Engineer: The target is a cytoplasmic protein from Bacillota. The site spans several of its strands and the neighbouring loops, and the binder is a 93-residue minibinder.

Target: MKIRDLLPIGSIVRLKDGEKRLMINGIMQSDASGDGKEYNYLGILYPEGHIGDQFQYLFNHEDIKEIVFRGYEDIERTEFLDKLTKLYEQ

Starting binder: MLKKEDIVKLIKKLLGSDNFEVYKLALPEKKGKPNIQYFITVYDIISDEKVQEIMDEVKKLYDEKQKGDKDYIVNIPLITFEDGLIKPHVVVN

Folding the sequences together gives this model.
């Protein structure tokens, strides 16, 4: 997964084999206290929002079945992702 | 194995109404096992005692249906609306 191809925060998605919608509110996170794996996204419940630390869900782009809404994008986001690309890709 | 339909039947019995939702979320596998969340949201105004009854009964159902099936990871949050707030509860984690 290329960093430039990540969904913007604020995107609303459904995961494969699931019904509940999530809103992406984080990117490039790890499950440091669990399995130690890296994930593309951190999501919270939609439409409930943030209702507790235990209601935050890690997943990858390939887990997404449907992009219900693509979040906000602008030049500030593009420049941020370009900086991340320089740090972590080649 | 615990299924969404099992939970729906139980909540309907406990509430005596259809003013609730149950949604499934399938997360990335954890330790090589399916990792499932069943979200229960109760839209009726219910007492603390009724909340505890629901939690206890859902836990019993989990123990009956899931405890013998170690091939799945299942978590069951409960969401209620009390005092103008959205309140989460962890029934099975």
């Amino acid at each position: 997964m290329k960093i430039r191809d990540l969904l913007p925060i604020g995107s609303i998605v459904r995961l494969k084999d699931g019904e509940k919608r999530l809103m992406i509110n984080g990117i490039m996170q790890s499950d440091a206290s669990g399995d130690g794996k890296e994930y593309n996204y951190l999501g919270i419940l939609y439409p409930e929002g943030h209702i507790g630390d235990q209601f935050q869900y890690l997943f990858n782009h390939e887990d997404i079945k449907e992009i219900v809404f693509r979040g906000y994008e602008d030049i500030e986001r593009t420049e941020f992702l370009d900086k991340l690309t320089k740090l972590y890709e080649q | 194995m615990l299924k969404k339909e099992d939970i729906v039947k139980l909540i309907k019995k406990l509430l005596g109404s259809d003013n609730f939702e149950v949604y499934k979320l399938a997360l990335p596998e954890k330790k090589g096992k399916p990792n499932i969340q069943y979200f229960i949201t109760v839209y009726d105004i219910i007492s603390d005692e009724k909340v505890q009854e629901i939690m206890d009964e859902v836990k019993k159902l989990y123990d009956e249906k899931q405890k013998g099936d170690k091939d799945y990871i299942v978590n069951i949050p409960l969401i209620t609306f009390e005092d103008g707030l959205i309140k989460p509860h962890v029934v099975v984690n």

Analyst: Nothing here has been assayed; all structures and effects on binding are a model's predictions.

Engineer: The starting binder is the current lead. Its K4 and K24 form salt bridges with target E19 and D17 respectively, and its P88 rests on target I51 and F55. Are K4T, K24I and P88L together likely to strengthen binding?

Analyst: No, they probably weaken it greatly. The mutant has no reliable modelled pose. Removing two positive charges beside an acidic loop may be costly, but the replacements cannot be judged separately.

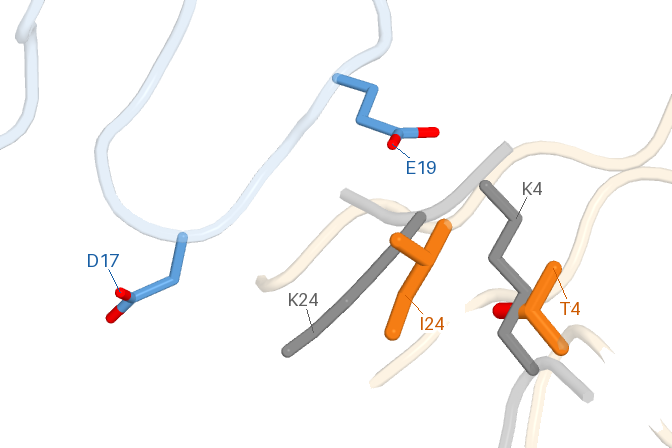
Binder K24I and K4T near target D17 and E19, with old side chains gray, new ones orange and target residues blue. These views use one predicted model apiece and draw its polar contacts as dashes; the description keeps to bonds found in a majority of the models.

Engineer: Binder L25, in the first strand, nestles among target L15, K20, L22 and Y57. Is L25H neutral as far as binding goes?

Analyst: No, it is predicted to be detrimental, and the binder's placement becomes uncertain. A polar ring presumably suits this largely hydrophobic patch less well than leucine.

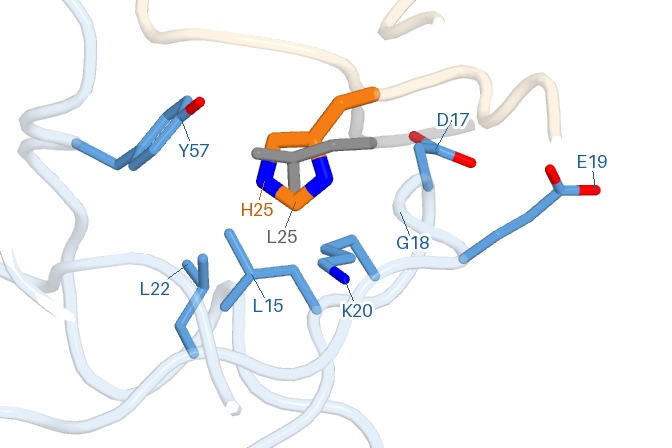
Binder L25H with target L15, D17, G18, E19, K20, L22 and Y57.

Engineer: In the following loop, binder P28 lies against target Y39 and F59. Does P28Q weaken binding?

Analyst: Yes, it is expected to, and no dependable pose emerges. Proline probably offers those aromatic rings a compact nonpolar surface while stiffening the loop, which flexible, polar glutamine would do poorly.

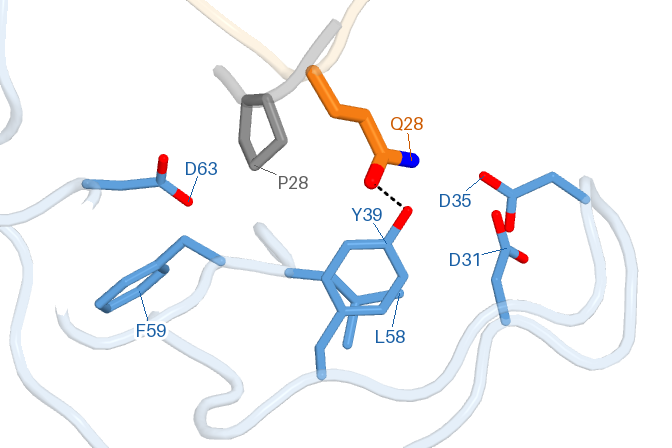
Binder P28Q with target residues including Y39, F59 and D63.

Engineer: Binder L25 occupies its hydrophobic patch, T41 in the second strand grazes target E48, and I79 in the third meets target I51. Do L25K, T41G and I79Q make the association less stable?

Analyst: Yes, the computed association is much less stable, with no trustworthy contacts to inspect. Burying a charge at binder position 25 is a plausible cause, although the other replacements may contribute.

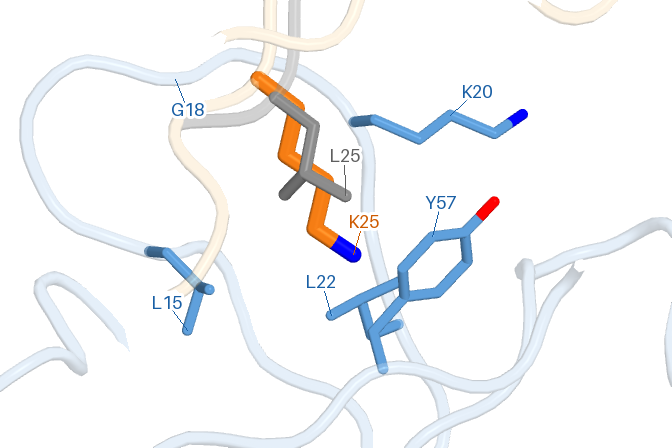
Binder L25K, laid onto the earlier design's pose, with target L15, K20, L22 and Y57.

Engineer: Binder A26 sits in the first strand against target D17. Is A26M likely to strengthen binding?

Analyst: No, it is probably neutral, so alanine stays. Methionine touches the same aspartate, and its extra length apparently finds nothing useful.

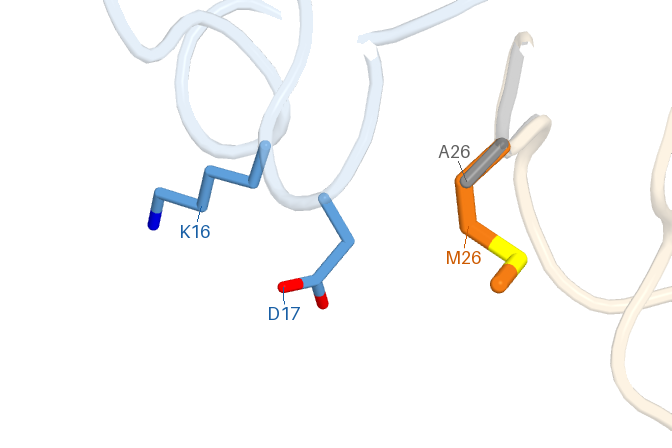
Binder A26M beside target K16 and D17.

Engineer: Binder F39, in the second strand, contacts target K20, L45 and Y57. Is F39W a neutral change?

Analyst: Yes, predicted binding is about the same, and phenylalanine stays. Tryptophan keeps target L45 but trades K20 and Y57 for I51 and F55, while binder Q37 gains a hydrogen bond to target Y57. The gains and losses may cancel.

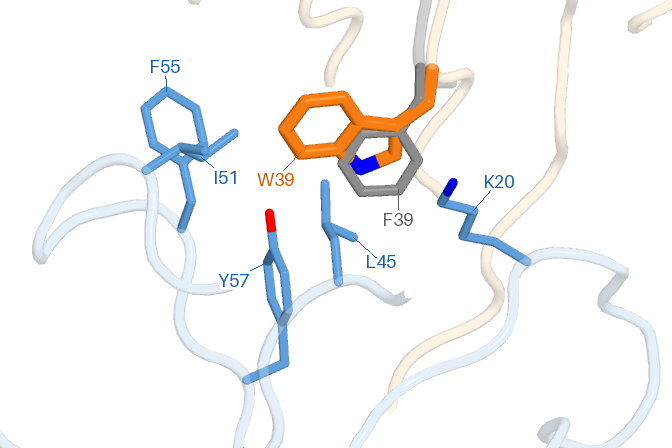
Binder F39W among target K20, L45, I51, F55 and Y57.

Engineer: Binder Y23 leans on target E19 and K20, binder K24 pairs with target D17, and binder I79 touches target I51. Do Y23L, K24R and I79R weaken binding?

Analyst: Yes, severely in the prediction, which leaves the pose unresolved. Arginine preserves the charge at binder position 24, but at 79 it brings charge to a nonpolar contact. That might hurt, though this mutant isolates no cause.

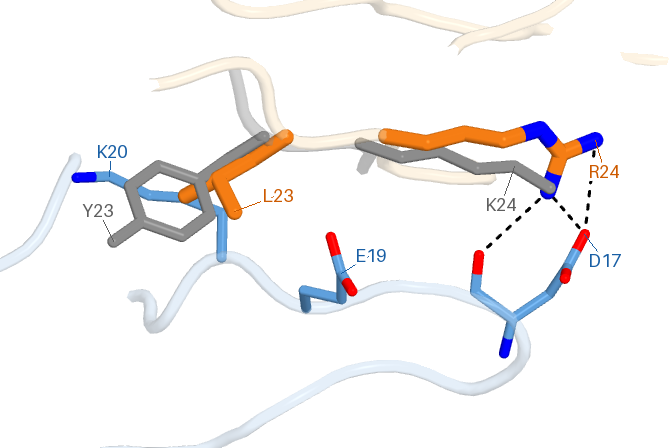
Binder K24R and Y23L with target D17, E19 and K20.

Engineer: Besides that Y23 contact, binder A26 meets target D17, and binder I86 in the fourth strand brushes target I51. Do Y23F, A26L and I86A destabilize the complex?

Analyst: Yes, it is predicted to be far less stable. Without a credible pose, the contacts cannot explain why.

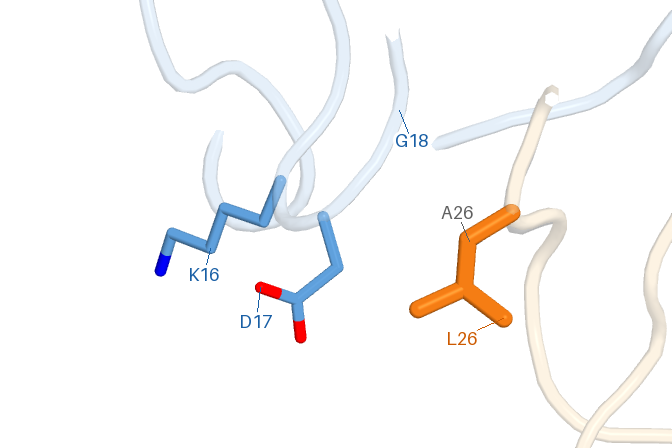
Binder A26L near target K16, D17 and G18.

Engineer: Binder K24 makes backbone hydrogen bonds with target E19 and K20 as well as its bridge to target D17. Is K24E alone likely to strengthen binding?

Analyst: No, it probably weakens it. The binder is no longer placed with confidence, but reversing the charge would be expected to turn attraction to the aspartate into repulsion.

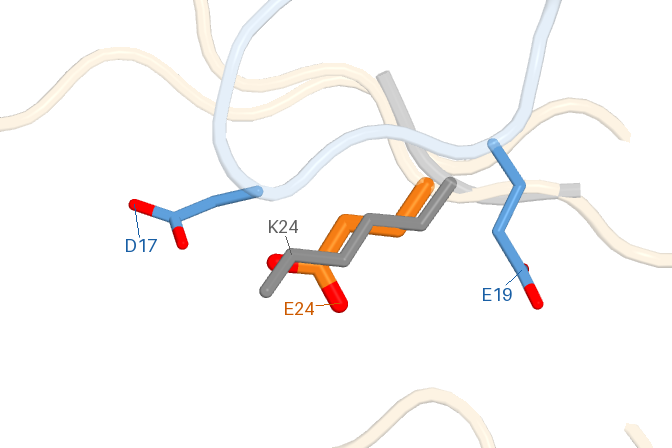
Binder K24E with target D17 and E19.

Engineer: Binder T41 only just reaches target E48. Is T41Y neutral for binding?

Analyst: No, it is predicted to be highly beneficial, and this mutant becomes the current lead. Tyrosine lies against target E48 and hydrogen-bonds to both E48 and K20, although binder I79 loses touch with target I51. The long ring seems to deliver a hydroxyl, able to donate and accept hydrogen bonds, to partners too distant for threonine.

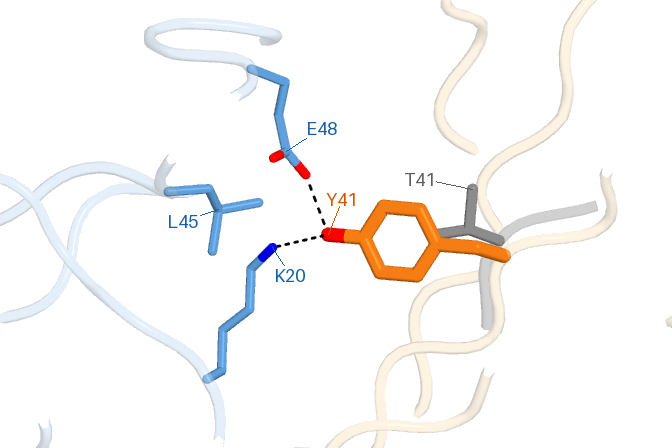
Binder T41Y with target K20, L45 and E48.

Engineer: With T41Y carried forward, binder A26 still rests on target D17. Does A26E weaken binding?

Analyst: Yes, the modelled loss is large. Glutamate puts a negative charge close to target D17, and binder K24 loses its salt bridge there. Since methionine is tolerated, charge is a likelier problem than size.

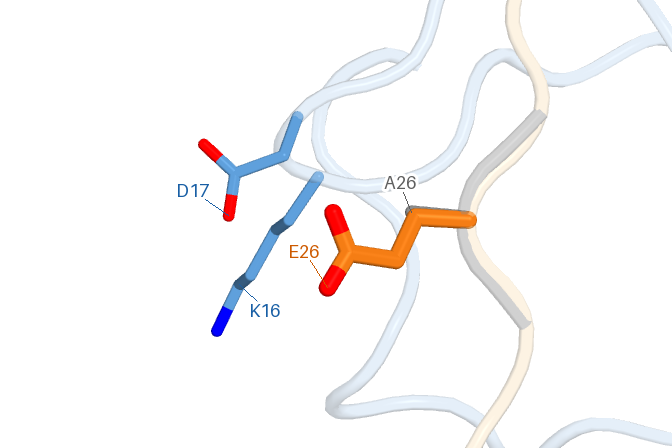
Binder A26E beside target K16 and D17.

Engineer: In the current lead, Y23 touches target K20. In its second strand, Q37 lies against target Y57 and Y38 has no steady partner. Do Y23E, Q37N and Y38F make the association less stable?

Analyst: No, the computed association becomes more stable, and all three join the current lead. Binder E23 forms a salt bridge with target K20 and touches target E19. Binder N37 only skims target Y57, and binder F38 still lacks a steady contact. The new charge pair is an appealing explanation, but it is not tested alone.

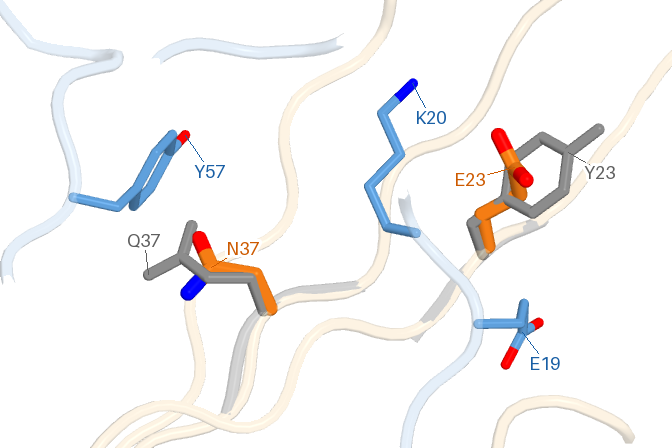
Binder Y23E and Q37N with target E19, K20 and Y57.

Engineer: Binder P34, in the second strand, makes no lasting contact with the target. Is P34K likely to strengthen binding?

Analyst: Yes, the prediction says so, and it is carried forward. Lysine makes no lasting contact either, so the contacts do not explain the gain. An effect on strand shape or longer-range electrostatics is possible.

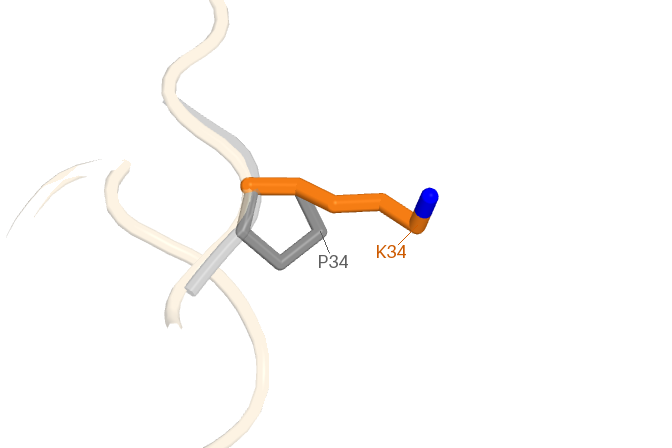
Binder P34K, with no target residue close enough to draw.

Engineer: Binder K24 now rests against target D17 and hydrogen-bonds to its backbone, in addition to the salt bridge. Is K24T a neutral replacement?

Analyst: No, it is predicted to be detrimental. Threonine retains the backbone bonds to target E19 and K20 and adds a hydrogen bond to E19, but the contacts with target D17 vanish. Binder E23 also slips away from target E19. A short, neutral side chain apparently cannot stand in for lysine.

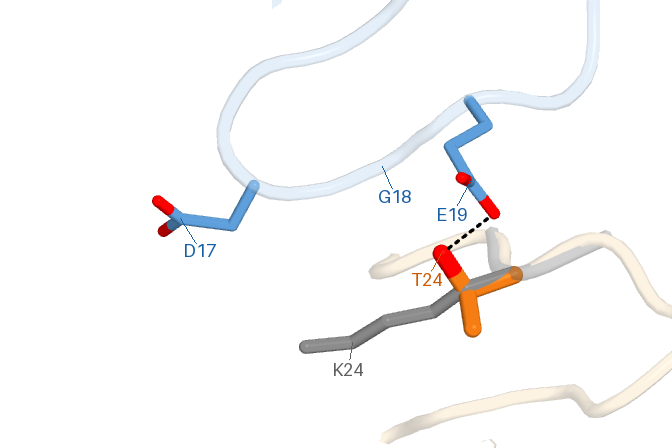
Binder K24T with target D17, G18 and E19.

Engineer: In the current lead, P28 sits against target Y39, F59 and D63. Does P28K weaken binding?

Analyst: Yes, modelled binding is weaker. Lysine leaves the aromatic rings and merely grazes target E62 and D63, while binder K24 loses its hydrogen bond to the backbone of target D17. As with glutamine, the likely cost is proline's compact fit, which nearby acids do not seem to repay.

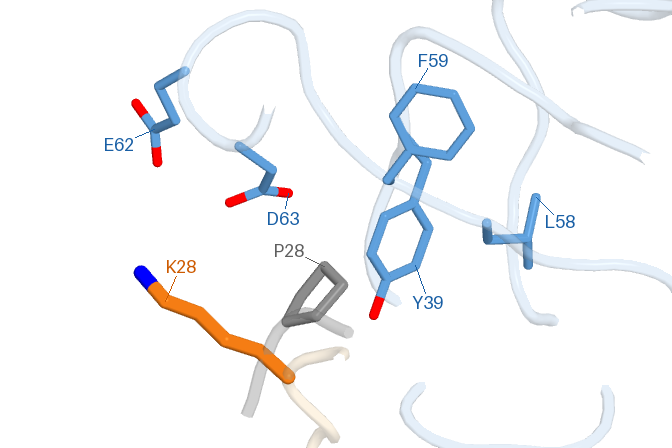
Binder P28K with target Y39, L58, F59, E62 and D63.

Engineer: Binder L25 currently fits among target L15, L22 and Y57. Does L25W make the association less stable?

Analyst: Yes, it is expected to be much less stable. Tryptophan keeps target L22 and Y57 and reaches K20 and L45, but loses L15. Binder F39 gains target F55, yet binder K4 loses its bridge to target E19, and binder E23 no longer lies snugly against target E19 and K20. The bulky ring probably displaces its neighbours, suggesting that shape matters here along with hydrophobicity.

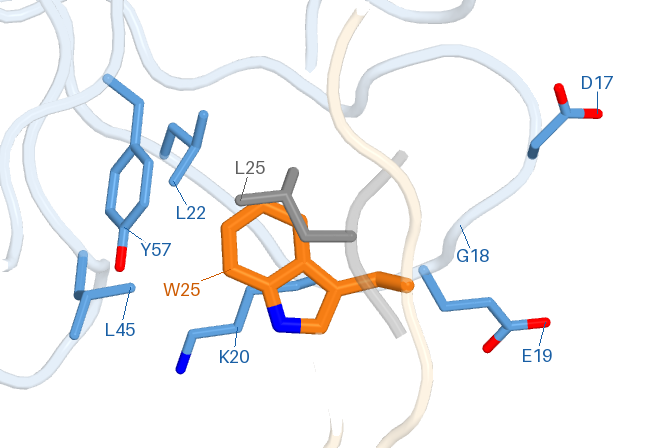
Binder L25W with target residues including K20, L22, L45 and Y57.

Engineer: Binder K24 still holds target D17 through its salt bridge and hydrogen bond. Is K24L likely to strengthen binding?

Analyst: No, it is predicted to weaken it. The backbone bonds to target E19 and K20 survive, and binder L25 gains contact with target K20, but leucine does not engage target D17. Together with glutamate and threonine, this suggests that the position needs lysine's reach and positive charge.

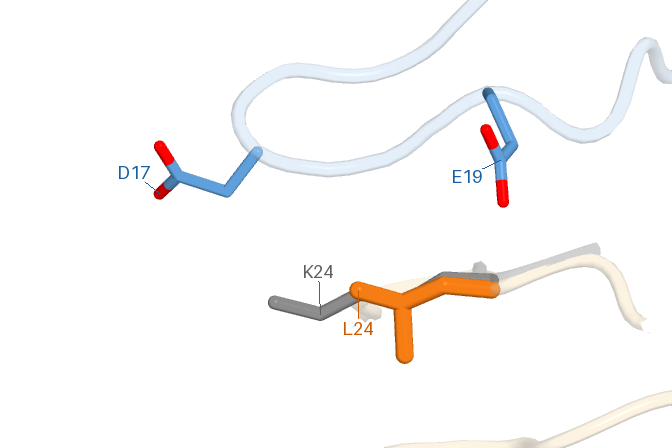
Binder K24L with target D17 and E19.

Engineer: Which design comes out best overall?

Analyst: The one carrying Y23E, P34K, Q37N, Y38F and T41Y. Its predicted binding is far better than the starting binder's, and its interface is modelled with confidence.

Final binder: MLKKEDIVKLIKKLLGSDNFEVEKLALPEKKGKKNINFFIYVYDIISDEKVQEIMDEVKKLYDEKQKGDKDYIVNIPLITFEDGLIKPHVVVN

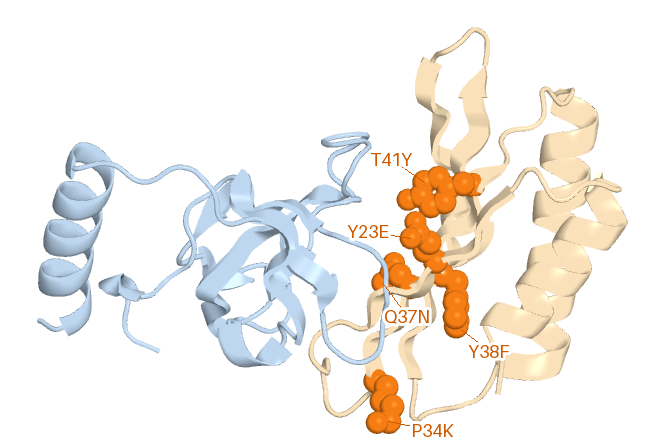
The whole final complex, with the target pale blue, the binder pale orange and side chains that differ from the start as orange spheres.

Engineer: What does this target want from a binder?

Analyst: The predictions favor a first strand that pairs its backbone with target E19 and K20 and matches the nearby charges. Binder K24 facing target D17 has the strongest support. Binder K4 and E23 bridge to target E19 and K20 respectively, though neither is varied alone. At binder position 41, they strongly favor tyrosine, which reaches both target K20 and E48.

For nonpolar contact, they favor a medium-sized leucine at binder position 25 against target L15, L22 and Y57, and proline at 28 against target Y39 and F59. Either phenylalanine or tryptophan serves at binder position 39. Binder P77, I79 and P88 cover target I51 and F55 in the final model, with their individual worth untested. Lysine is also favored over proline at binder position 34, for reasons that remain unclear.

The predictions argue against an acid at binder position 24 or 26 beside target D17, a neutral substitute for the lysine at 24, a polar or oversized side chain at 25, and a long polar one at 28.